# Replacements in a minibinder against a zebrafish protein

The target is Prolyl-tRNA synthetase associated domain-containing protein 1 from Danio rerio.

Target sequence: MDQSELVEAVSEAGGAAVAPVDLRKELEEFLKRLNIETTCIEHPEVFTVEEMMPHVSHLSGVVTKNLFLKDKKRRVFLVCVRHDRPLALGELSRRLGAPNLRLAEERLLLEKLRVRQGCVTPLALFLDTERSVTAVLDRELTHGGHTHIHCHPMTNSATMGITPADLLRFLEETQHTPVILSFD

Starting binder: MNEERAREAVRRSEDLIRRLEAGESGALVYEALLFLNELRDSPFIKNNPKVKELEALAFRKPI

All structures and binding outcomes here are computed predictions, not measurements.

## 1. A27R

Is A27R a predicted gain, loss, or wash against the starting binder?

A gain, making this candidate the incumbent, the design that later replacements build on. Like alanine, Arg27 in binder helix 2 rests against target Phe47. Its longer side chain may cover that ring better.

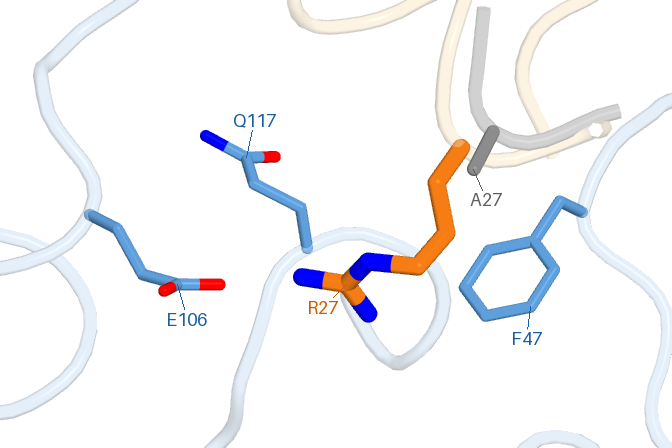
A27R with target Phe47, Glu106 and Gln117, showing the old side chain gray, the new orange and target residues blue. Dashes in these pictures mark polar contacts in a single prediction; the text follows the consensus of the predictions, so the two can differ.

## 2. I63P

Does I63P show enhanced predicted affinity over the incumbent?

No, comparable, so Ile63 stays. Proline at the binder's tip loses contact with target Val46, Val49 and Gly118 but keeps Phe47, Thr48, Met52, His152 and the backbone pairing with Asn66. A new backbone hydrogen bond from binder Arg60 to target Lys65 may compensate.

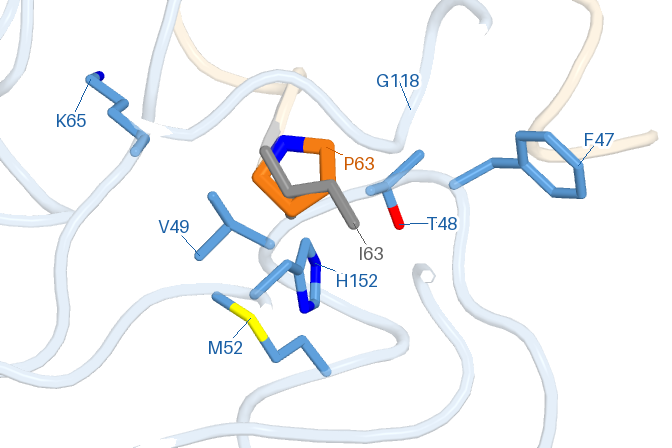
I63P with target Phe47, Val49, Met52 and His152.

## 3. N37D

Suppose N37D were present. Would the design be a poorer predicted binder?

Yes, a poorer one. Binder Asn37, which stays, touches target Arg102 and Leu103 from helix 2 and hydrogen-bonds to the Leu103 backbone. The aspartate candidate cannot be placed reliably on the target, so no new contacts explain the loss.

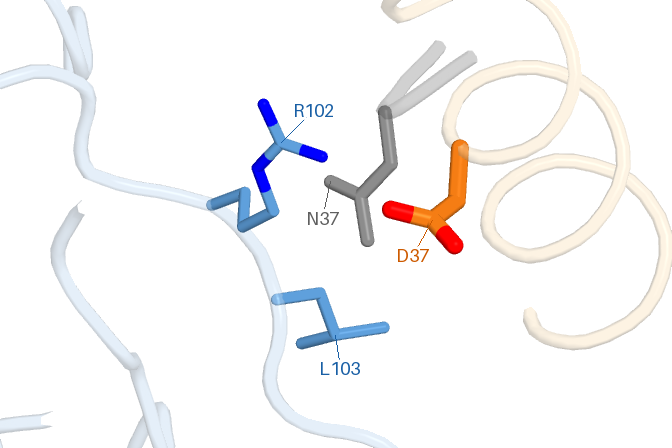
N37D with target Arg102 and Leu103.

## 4. Y30F, R40Q and P62S

Does combining Y30F, R40Q and P62S gain or lose predicted affinity?

It gains greatly and becomes the incumbent. In binder helix 2, Phe30 still meets target Gln117 and Gly118, without tyrosine's hydrogen bond. Gln40 gives up hydrogen bonds to target Asn100 and Leu101 but stays against Arg102, plausibly easing repulsion between positive charges. In the binder's tail, Ser62 only grazes target Leu67, where proline packed. No replacement can be credited alone here.

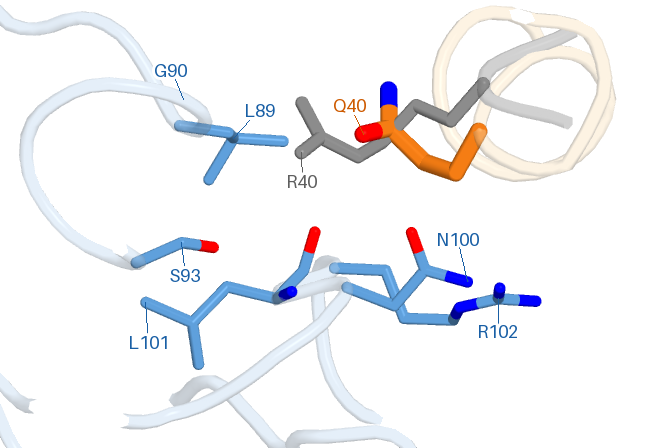
R40Q with target Asn100, Leu101 and Arg102.

## 5. L34N and F59I

A quick check on L34N with F59I: predicted gain, loss, or wash?

A gain, and both carry forward. Binder position 34, in helix 2, trades hydrophobic contact with target Leu103 for a hydrogen bond to Gln117. In helix 4, Ile59 keeps phenylalanine's contacts with target Leu67, Leu87 and Leu89, a patch that should suit an aliphatic side chain. Either could be responsible.

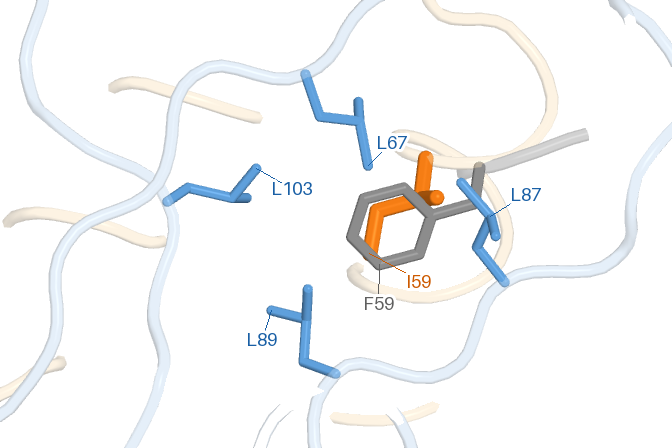
F59I with target Leu67, Leu87, Leu89 and Leu103.

## 6. G26R and N37M

Do G26R and N37M together enhance modelled affinity?

No, it is greatly diminished, and neither is kept. In binder helix 2, Arg26 reaches target Phe47 and swaps glycine's backbone hydrogen bond to Glu51 for a salt bridge, while Met37 adds contact with target Leu103. However, binder Arg27 loses its salt bridge to target Glu45 and approaches Arg116, and binder Gln40 loses its hydrogen bond to target Leu103. These disturbances may outweigh the additions.

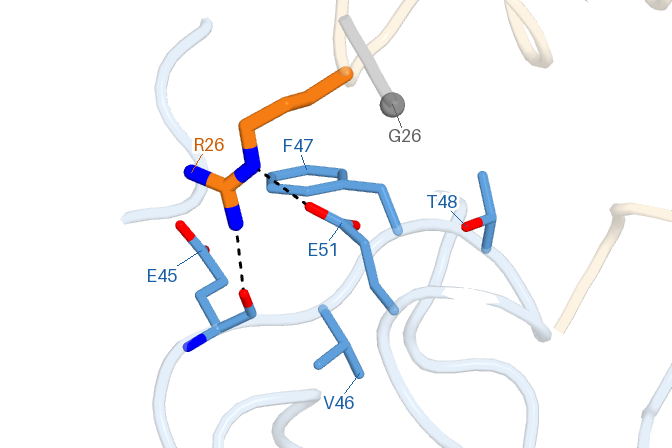
G26R with target Glu45, Phe47 and Glu51.

## 7. I59D and K61S

With I59D and K61S, would predicted binding be poorer?

Yes, far poorer, so the incumbent stands. Binder Asp59 gains a salt bridge with target Lys65 but gives up packing against Leu67, Leu87 and Leu89. Binder Ser61 keeps the backbone pairing with target Val49 but lacks lysine's salt bridge to Glu50. Both losses could matter, and their shares are unknown.

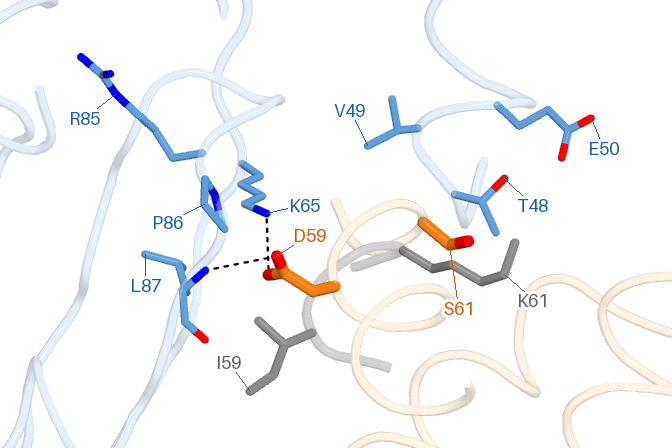
I59D and K61S with target Val49, Glu50, Lys65 and Leu87.

## 8. K46R

Does K46R gain or lose computed affinity relative to the incumbent?

Neither; predicted affinity is conserved, and Lys46 stays. This lysine in binder helix 3 has no lasting target contact. Arginine merely brings a positive charge near target Arg102, apparently offering nothing useful.

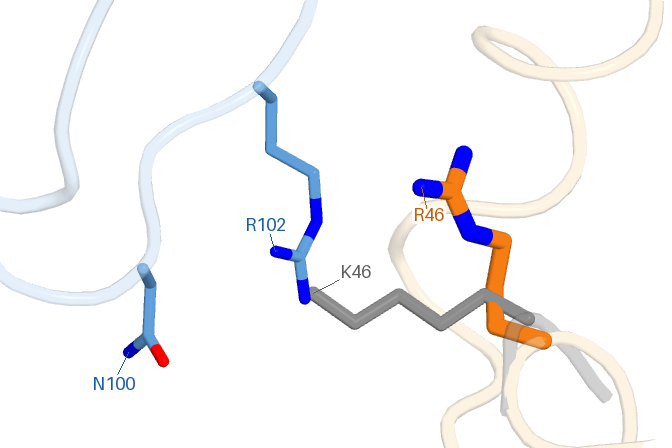
K46R with target Asn100 and Arg102.

## 9. Q40R

Is Q40R a modelled gain, loss, or wash?

A loss, so Gln40 remains. Restoring the binder's arginine adds a salt bridge with target Glu105, but removes glutamine's hydrogen bond to the Leu103 backbone and sets positive charge beside target Lys70 and Arg102. Repulsion is a plausible cause, suggesting that R40Q contributed in candidate 4.

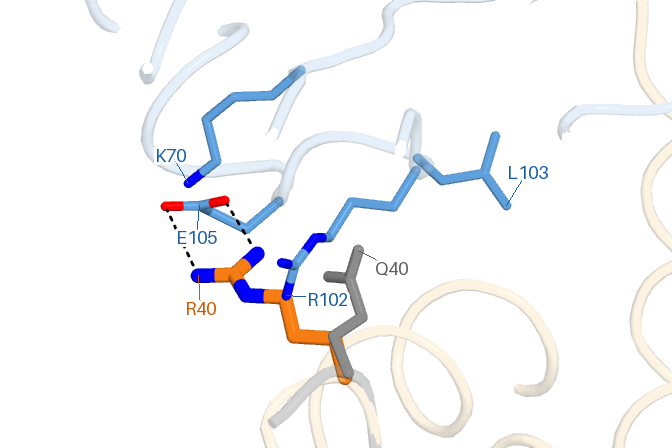
Q40R with target Lys70, Arg102, Leu103 and Glu105.

## 10. Q40Y

Does Q40Y show enhanced predicted affinity?

No, comparable, and the incumbent holds. Binder Tyr40 keeps glutamine's contact with target Arg102 and its hydrogen bond to the Leu103 backbone, and also leans on Leu103. Charge seems to matter more than bulk here.

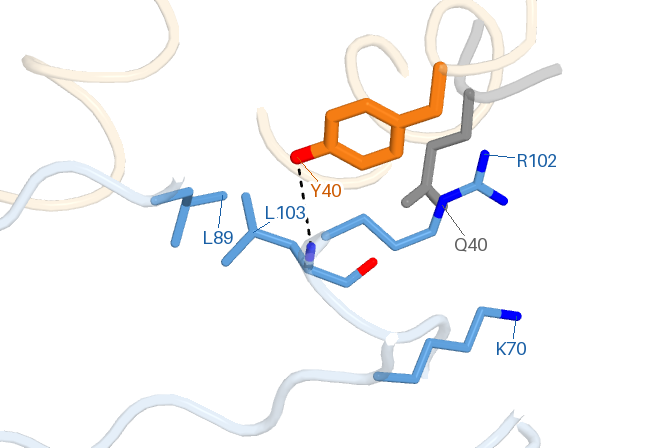
Q40Y with target Lys70, Arg102 and Leu103.

## 11. N37P

Suppose the binder carried N37P. Would it be expected to bind more poorly?

No, it is predicted to bind better and becomes the incumbent. Binder Asn37 by now touches only target Glu105, whereas proline lies against Leu103, Ala104 and Glu105. Proline often strains helices, but its compact ring may fit this surface well enough to compensate.

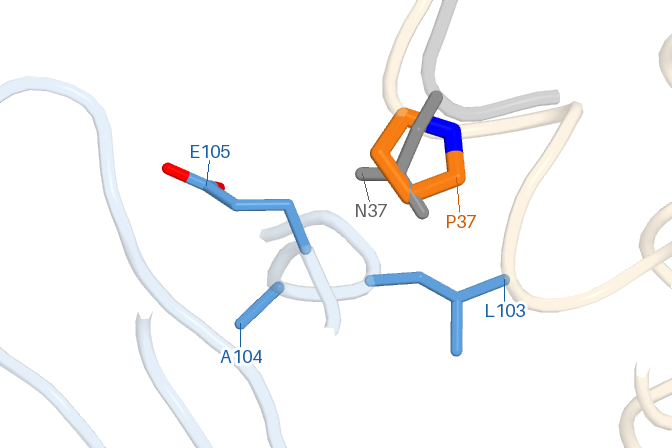
N37P with target Leu103, Ala104 and Glu105.

## 12. G26N and F30H

Does pairing G26N with F30H gain or lose modelled affinity?

Neither, and they are not adopted. Binder Asn26 adds packing against target Phe47, Thr48 and Glu51. Binder His30 retains phenylalanine's contacts and hydrogen-bonds to the backbone of target Gln117 and Gly118. The cost of burying polar groups, or binder Ile59 parting from target Leu67 and Leu87, may cancel any benefit.

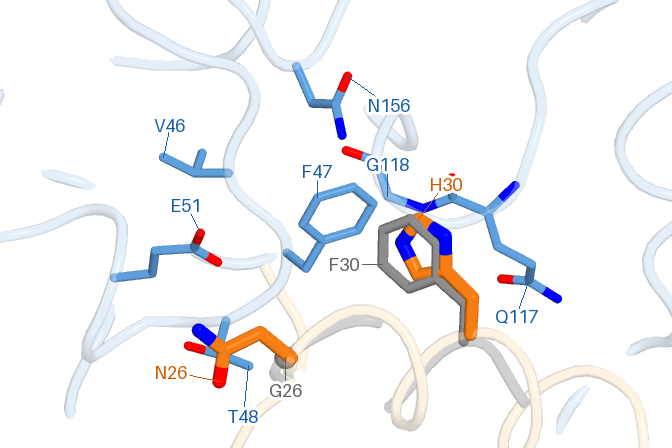
F30H and G26N with target Phe47, Glu51, Gln117 and Gly118.

## 13. R27Y and S62L

What about R27Y with S62L: predicted gain, loss, or wash?

A loss, so both are dropped. Binder Tyr27 meets target Phe47 as arginine does. Binder Leu62 presses against target Lys65 and Leu67, which serine only brushes, while binder Ile59 loses contact with target Leu67 and Leu87.

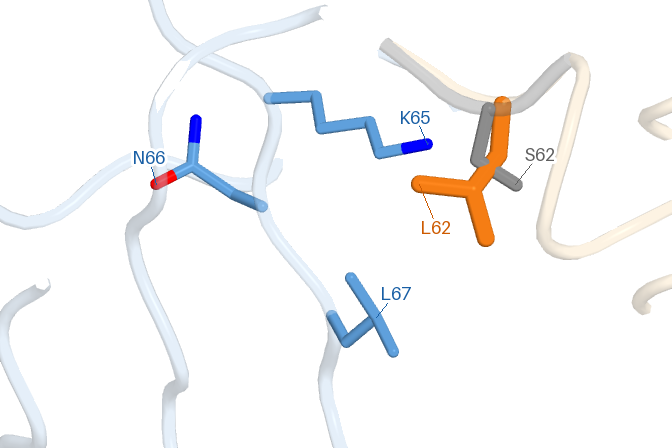
S62L with target Lys65, Asn66 and Leu67.

## 14. R27Y

Does R27Y alone enhance predicted affinity over the incumbent?

No, it is comparable, and Arg27 stays. Either binder side chain can lie against target Phe47. This points to S62L as the likely liability in candidate 13, perhaps by crowding binder Ile59 off the leucine patch.

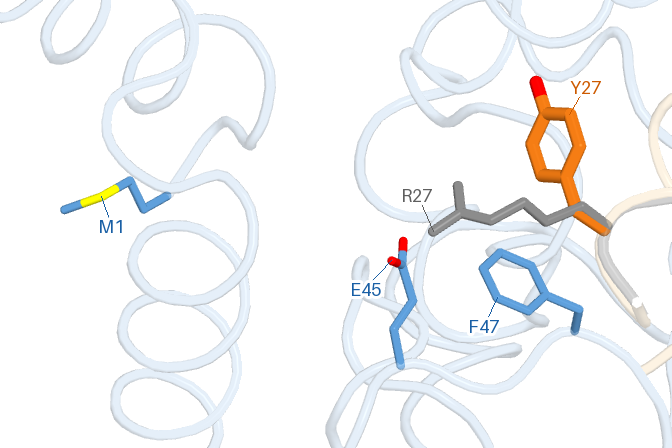
R27Y with target Glu45 and Phe47.

## What the predictions favor

The best design overall is candidate 11, predicted to bind far better than the start. It carries A27R, Y30F, L34N, N37P, R40Q, F59I and P62S.

Final binder: MNEERAREAVRRSEDLIRRLEAGESGRLVFEALNFLPELQDSPFIKNNPKVKELEALAIRKSI

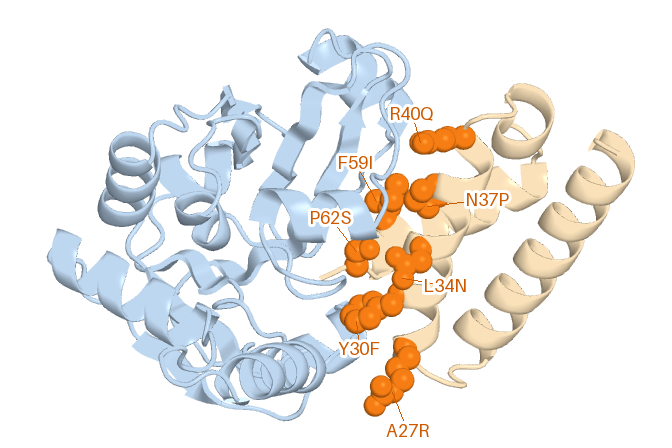
The final complex, with target pale blue, binder pale orange and side chains that differ from the start as orange spheres.

Along binder helix 2, the predictions favor a large side chain at 27 against target Phe47, with a ring at 30 beside target Gln117 and Gly118. Binder Asn34 hydrogen-bonds to target Gln117, though its separate value is untested. Proline is preferred at 37, and an uncharged hydrogen-bonding residue at 40, next to target Arg102.

Toward the binder's end, the favored design has hydrophobic Ile59 on the target's leucine patch, Lys61 opposite target Glu50, a small residue at 62, and a nonpolar residue at 63 whose backbone pairs with target Asn66.

The predictions disfavor aspartate at binder position 37, arginine at 40 and probably leucine at 62, along with the pairs G26R with N37M and I59D with K61S. They often fail to reward new contacts that come at the expense of existing ones.